Target, glutamate 5-kinase: MGMREEIQAELAEAFDDPDGLADAVQQFTGGITLPGSWDPVSEISGPPTVIEYSGRGIFGSYKANLIDGESIKASDQQLTALTNEVTGVPQAGHKINGYDVLAVGTDPTAAIYQIQLRQI

Starting binder, a 73-residue minibinder: YEEAKRQLEELERTINELADRADPYDNFAPATIGLLETMLAAGVATLMNGRLKKAERFIEVMEIVIALYRASN

Co-folded model of the target and the binder:
């Protein structure tokens, strides 16, 4: 079993455990709707692209030393989710639970998504 | 119990040190810190509920993640 799978298994158990992290875990849905592409040959716009996914994770605040008022603001939230539990790939420009996704990072083992959310 | 508690406290200090040195423009650093904080919370909860071996496993994995992060920075 690889390191990523082991990390994910341990955290998933904690996410399910009422004596662990289950009280902090919330469901989310995210994605993006992109307008269709204009086709100058047929002069018809294509259908809009819809990307939608779901998962569960923990919403939290950033540590004060990471907040610079520009890239990361005090009002931003971080969403931590397991990469094997999210049914799609979150990306900057998406929305999750109505918040704008500003950045998506992952740890060295690619076990989690760390998603920067901002309410606009 | 006592050894695991000490190890979790040491890891908490290490996580805070990593966060102090983190570049906020490097999304890799906030993600790694977020993972470590999540694992610390899980390890503390597990230890508080008397599951020593599982708490020790969280400690072991956290140490490996920290080592990987330092090697990439």
């Amino acid at each position: 079993m690889g390191m990523r799978e082991e990390i994910q298994a341990e955290l998933a158990e904690a996410f399910d455990d009422p004596d662990g992290l289950a009280d902090a875990v919330q469901q989310f849905t995210g994605g993006i709707t992109l307008p269709g592409s204009w086709d100058p040959v047929s002069e018809i716009s294509g259908p809009p692209t819809v990307i939608e996914y779901s998962g569960r994770g923990i919403f939290g605040s950033y540590k004060a030393n990471l907040i610079d008022g520009e890239s990361i603001k005090a009002s931003d939230q971080q969403l931590t989710a397991l990469t094997n539990e999210v049914t799609g790939v979150p990306q900057a420009g998406h929305k999750i639970n109505g918040y704008d996704v500003l950045a998506v990072g992952t740890d060295p083992t690619a076990a989690i998504y760390q998603i920067q959310l901002r309410q606009i | 119990y006592e050894e695991a508690k000490r190890q979790l406290e040491e890891l908490e200090r290490t996580i805070n040190e990593l966060a102090d040195r983190a570049d906020p423009y490097d999304n890799f650093a906030p993600a790694t810190i977020g993972l470590l904080e999540t694992m610390l919370a899980a390890g503390v909860a597990t230890l508080m509920n008397g599951r020593l071996k599982k708490a020790e496993r969280f400690i072991e994995v956290m140490e490996i993640v920290i080592a990987l992060y330092r090697a990439s920075n």

The site has a helical side and a side built of strands and loops. On the first, the target's nonpolar M3, I7, L11 and L21 lie beside its acidic E6, E10, E13, D17 and D19, facing binder helices 2 and 3. On the second, helix 2 lies across target G105 to P108, while helices 1 and 2 both reach target K63. All structures and binding effects described here are computed predictions, not experimental findings. Mutations are always in the binder, and each design is compared with the parent, meaning the best design up to that point.

The A19Q variant's predicted affinity probably stays level with the parent's. In helix 1, alanine rests against target K63 and makes a backbone hydrogen bond to target N65. Glutamine hydrogen-bonds to K63 instead and also touches target L66. One polar contact replaces another, which may explain the even result, and the mutation is not kept.

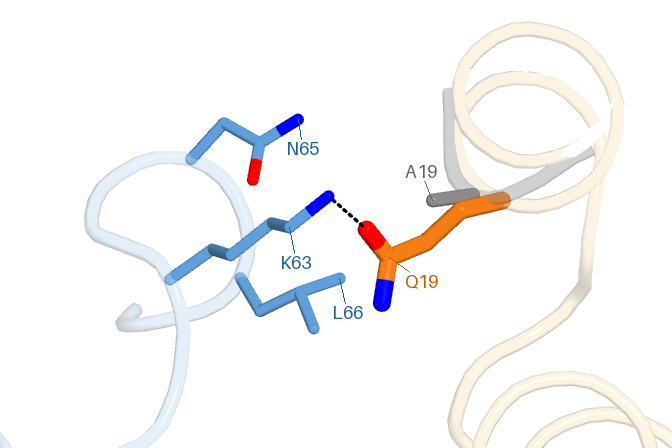
A19Q is shown with the old side chain in gray, the new one in orange and target K63, N65 and L66 in blue. In every panel, a dashed line is a polar contact in that particular model; the discussion ignores those that don't recur across predictions.

G34H is predicted to leave the binder's hold on the target looser than the parent's. This glycine in helix 2 only grazes target Q78 and Q114, and with histidine there the binder cannot be placed reliably. A plausible inference is that the helix passes too close to the target's strands to admit a ring. Glycine stays.

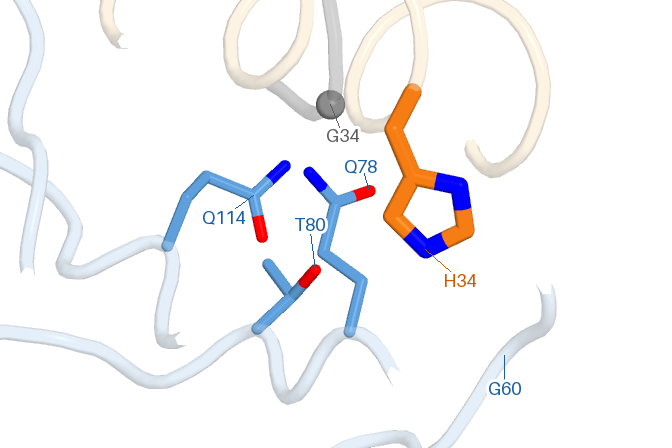
G34H is shown with target G60, Q78, T80 and Q114.

With F28W present, the binder's hold is expected to stay the same. Phenylalanine, early in helix 2, skims the target loop from T106 to P108. The larger tryptophan ring settles against P108, a common pairing of aromatic ring and proline, but the contact brings no evident advantage. The parent keeps F28.

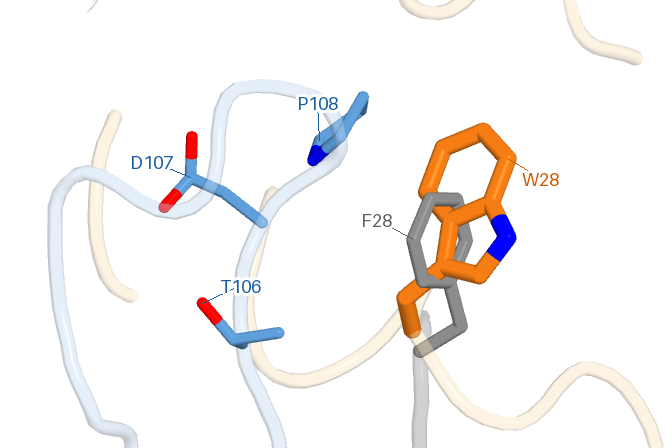
F28W is shown with target T106, D107 and P108.

The short prediction for Y69F: likely no change in binding. Tyrosine, late in helix 3, only brushes target P108, and phenylalanine makes no lasting contact. Despite a few shifts elsewhere in the interface, the hydroxyl group appears to matter little, and the parent stands.

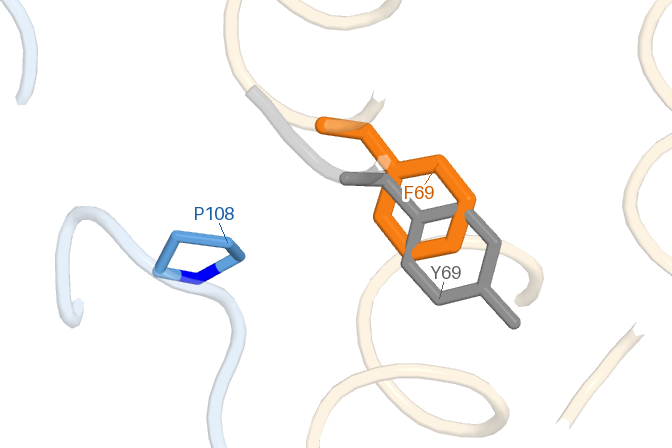
Y69F is shown with target P108.

With A45H, the modelled complex remains about as stable as before. Alanine in helix 2 lies against target G20, and histidine does the same. There seems to be room here for a ring, but it finds no additional partner, and alanine is retained.

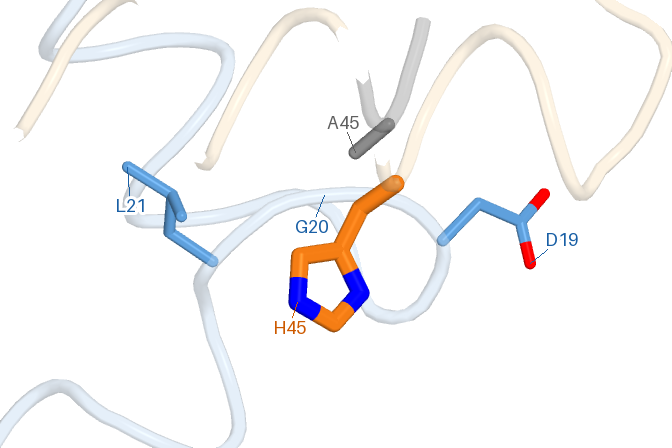
A45H is shown with target D19, G20 and L21.

The computed affinity of the N27I variant probably matches the parent's. At the start of helix 2, neither asparagine nor isoleucine touches the target consistently. A hydrophobic side chain generally helps only when it is buried against something, and this one is not adopted.

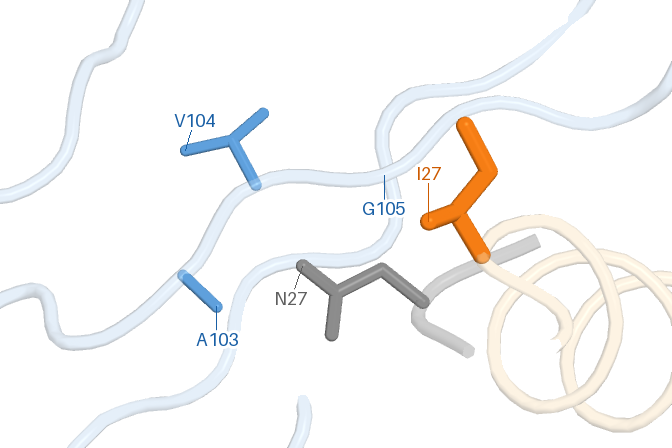
N27I is shown with target A103, V104 and G105.

P24L leaves the predicted hold on the target as it was. Proline, in the loop between helices 1 and 2, makes glancing contact with target L66, D68 and I72. Leucine might seem suited to the two nonpolar residues, yet it settles on neither. Little contact is lost and none gained, and P24 remains.

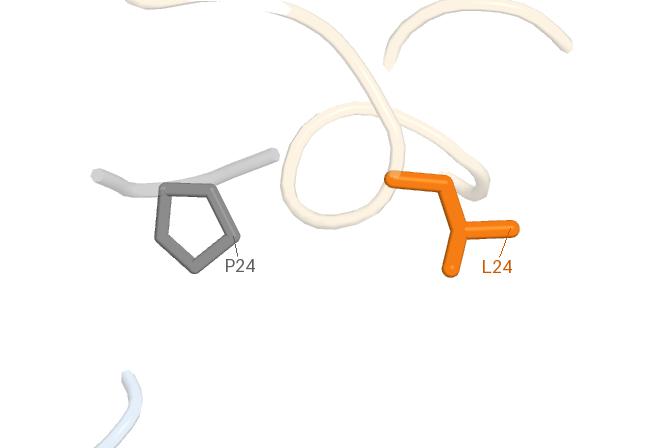
P24L is shown with the old binder laid onto the new pose and no target residue close enough to draw.

With I64G in place, the binder is expected to hold about as well as the parent. Isoleucine in helix 3 leans on target M3, which glycine scarcely reaches. Elsewhere, binder L35 picks up target I7 and binder T32 loses target P108. The M3 contact thus looks dispensable, but removing it gains nothing, and the parent is unchanged.

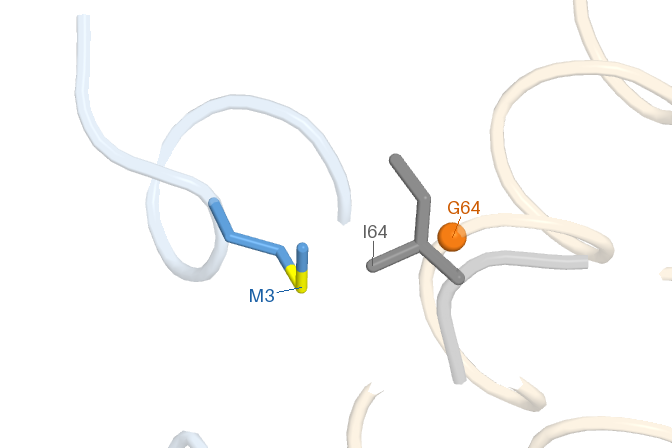
I64G is shown with target M3.

The short prediction for F28W+K54N+R57K: likely worse binding. In the parent's helix 3, K54 forms salt bridges with target E10 and E13, and R57 forms one with target E6. The variant has no dependable modelled position from which to read new contacts. Asparagine removes a positive charge, while lysine keeps one but lacks arginine's broad hydrogen-bonding group. Since F28W alone is neutral, poorer pairing with the acidic helix is a reasonable suspect, though neither of the other mutations is tested separately. None is kept.

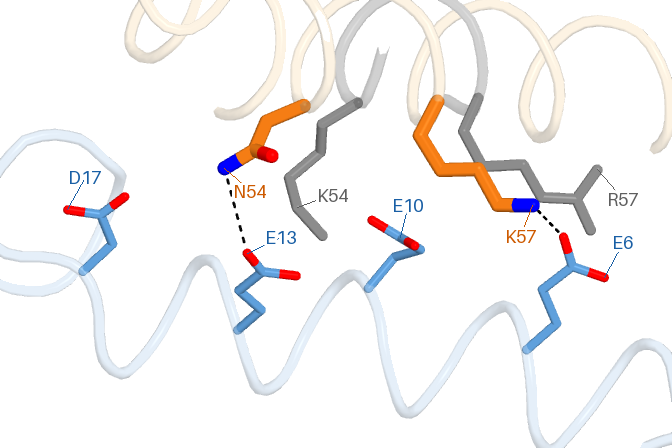
K54N and R57K are shown with target E6, E10, E13 and D17.

Owing to Y25S, the complex is predicted to strengthen. Tyrosine, in the loop after helix 1, skims target D68, E70 and S71, whereas serine brushes only S71. The gains appear nearby: binder P24 now rests on target L66 and I72, and binder A19 on target N65, although binder K54 loses its packing against target E13. Removing a bulky ring may let the loop sit closer to the target. This design becomes the parent.

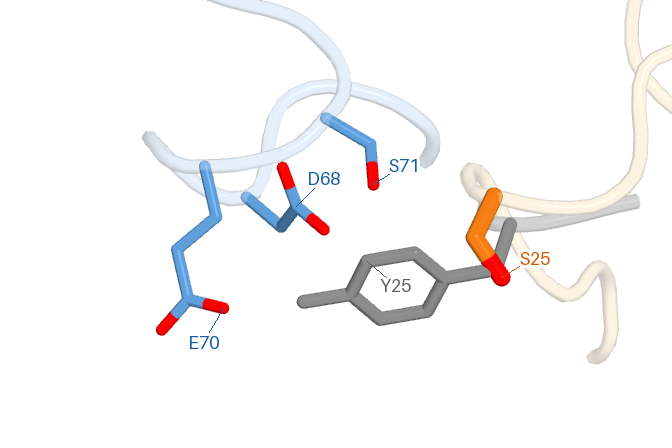
Y25S is shown with target D68, E70 and S71.

The F58M variant's modelled affinity probably stays level with that of the new parent. Phenylalanine in helix 3 presses against target E10, which the flexible methionine hardly touches. Meanwhile binder M39 gains a contact with target I7, perhaps offsetting the loss. F58 is retained.

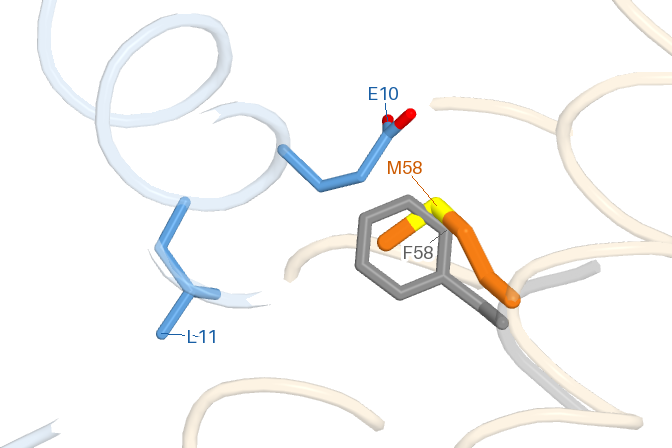
F58M is shown with target E10 and L11.

D20L+G34N+F58N leaves the computed hold looser than the parent's. Leucine cannot make the side-chain hydrogen bonds of D20, which bonds to target N65 from helix 1. One asparagine adds bulk where G34 approaches target Q78 and Q114, and the other replaces the ring that lies on target E10. No trustworthy arrangement of the complex emerges, and the loss cannot be assigned to any one mutation. Crowding at position 34 would, however, agree with the G34H result. All three are dropped.

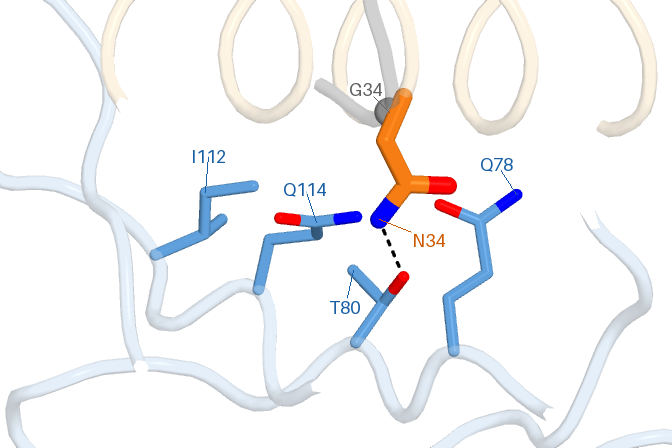
G34N is shown with target Q78, T80, I112 and Q114.

With T46Y+N49H+V61L present, the binder's hold is expected to tighten. In helix 2, T46 has no regular partner, but tyrosine spreads over target A14, D17, D19 and G20 and hydrogen-bonds to D17. Its ring and polar tip plausibly suit a loop that offers both surface to cover and acidic groups. Binder N49 only grazes target D19 in this parent, while histidine rests against it and bonds to its backbone. In helix 3, leucine keeps valine's contact with target I7 and extends to target E10.

Salt bridges also appear between binder R51 and target D19 and between binder R57 and target E10, while a few packing contacts elsewhere lapse. Tyrosine shows the most conspicuous change, but the credit belongs to the set. All three mutations join Y25S in the parent.

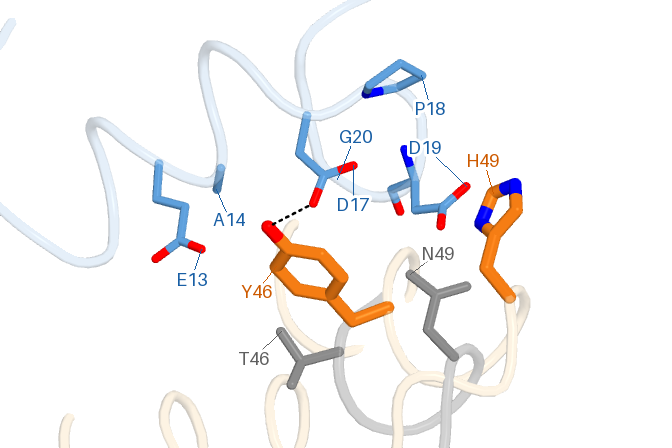
T46Y and N49H are shown with target E13, A14 and D17 to G20.

The short prediction for P30V: likely much better binding. Proline, early in helix 2, lies near target Y62, L66, I72, Q78 and Q114 without firmly engaging any of them. Valine fits against Y62 and I72, whose aromatic and aliphatic surfaces suit its branched hydrocarbon side chain. Binder L68 also regains target P108, while binder I33 loses target K63. Better nonpolar packing is the likeliest reason for the large gain, and restoring the backbone NH that proline lacks may also help the helix. P30V is carried into the parent.

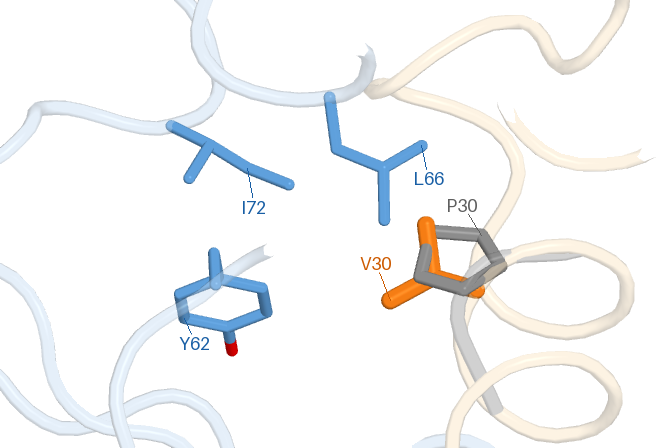
P30V is shown with target Y62, L66 and I72.

With H49K, the predicted complex stays about as strong as before. Both side chains lie against target D19, but histidine hydrogen-bonds to its backbone, whereas lysine forms a salt bridge with its carboxylate. The two interactions seem to be of similar worth, and H49 stays.

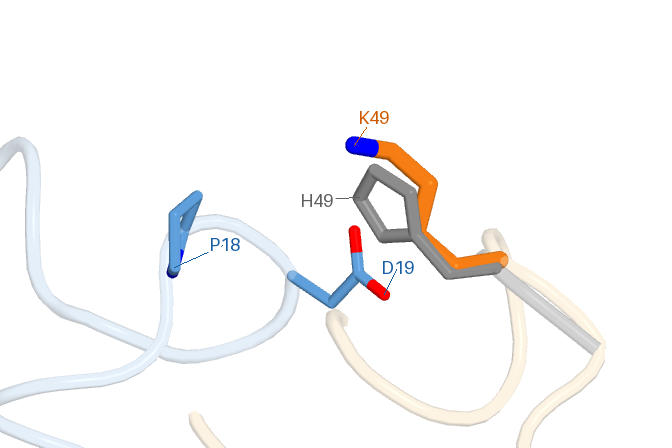
H49K is shown with target P18 and D19.

The R21N variant's predicted affinity is probably on a par with the parent's. Neither residue at this helix 1 position keeps in contact with the target, so the lost positive charge apparently has no partner to miss. The mutation is set aside.

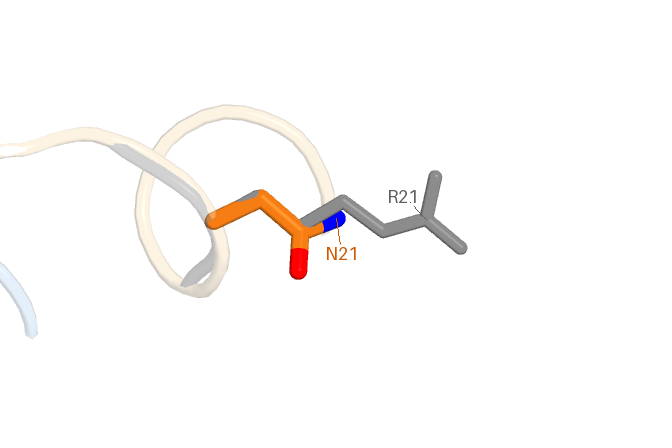
R21N is shown with no target residue close enough to draw.

A45S leaves the modelled hold where it was. Serine preserves alanine's contact with target G20 and adds hydrogen bonds to the backbone of target D19 and G20. The contacts alone do not explain why this brings no gain, although the new bonds may merely replace bonds to water. Alanine is kept.

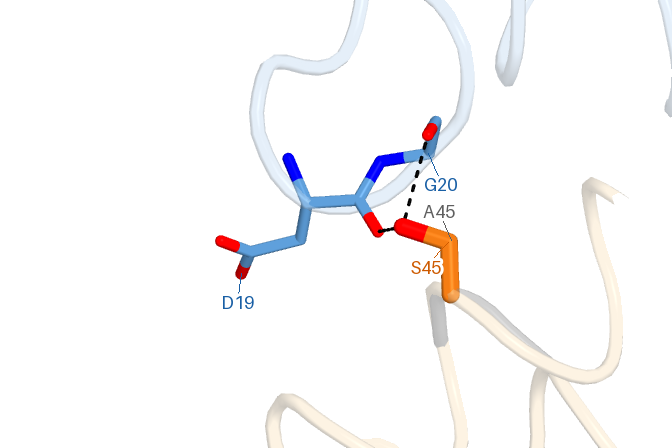
A45S is shown with target D19 and G20.

The best design of the series carries Y25S+P30V+T46Y+N49H+V61L. It is predicted to bind far better than the starting binder, and its interface is modelled with confidence.

Its sequence is: YEEAKRQLEELERTINELADRADPSDNFAVATIGLLETMLAAGVAYLMHGRLKKAERFIELMEIVIALYRASN

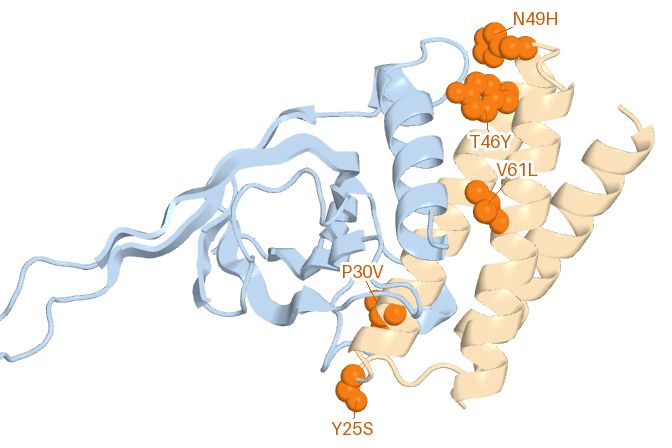
The whole final complex is shown with the target in pale blue, the binder in pale orange and the side chains that differ from the start as orange spheres.

On the strand side of this target, the predictions favor a close fit of compact side chains. The clearest preference is for valine over proline at binder position 30, against target Y62 and I72. Serine is favored over tyrosine at position 25, apparently because it lets binder P24 settle on target L66 and I72. Position 34 is best left as glycine, since both designs that enlarge it fare worse, although only histidine is tested alone. Around these positions, binder A31, T32 and L35 cover the target's G105 to P108 stretch, and binder N16, D20 and E37 supply polar partners for target K63 and N65.

On the helical side, the predictions favor binder Y46, H49 and L61 as a group: a hydrogen-bonding aromatic residue over target D17 to G20, a polar partner for target D19 (lysine serves about equally), and an aliphatic residue on target I7. Binder R51, K54 and R57 answer the surrounding acidic residues with positive charge, and the design that alters two of them suggests caution in disturbing it. Added bulk at binder positions 28 and 45, or added hydrophobicity at 24 and 27, brings no predicted benefit. The main things to avoid are crowding at position 34, a bulky ring at 25 and proline at 30.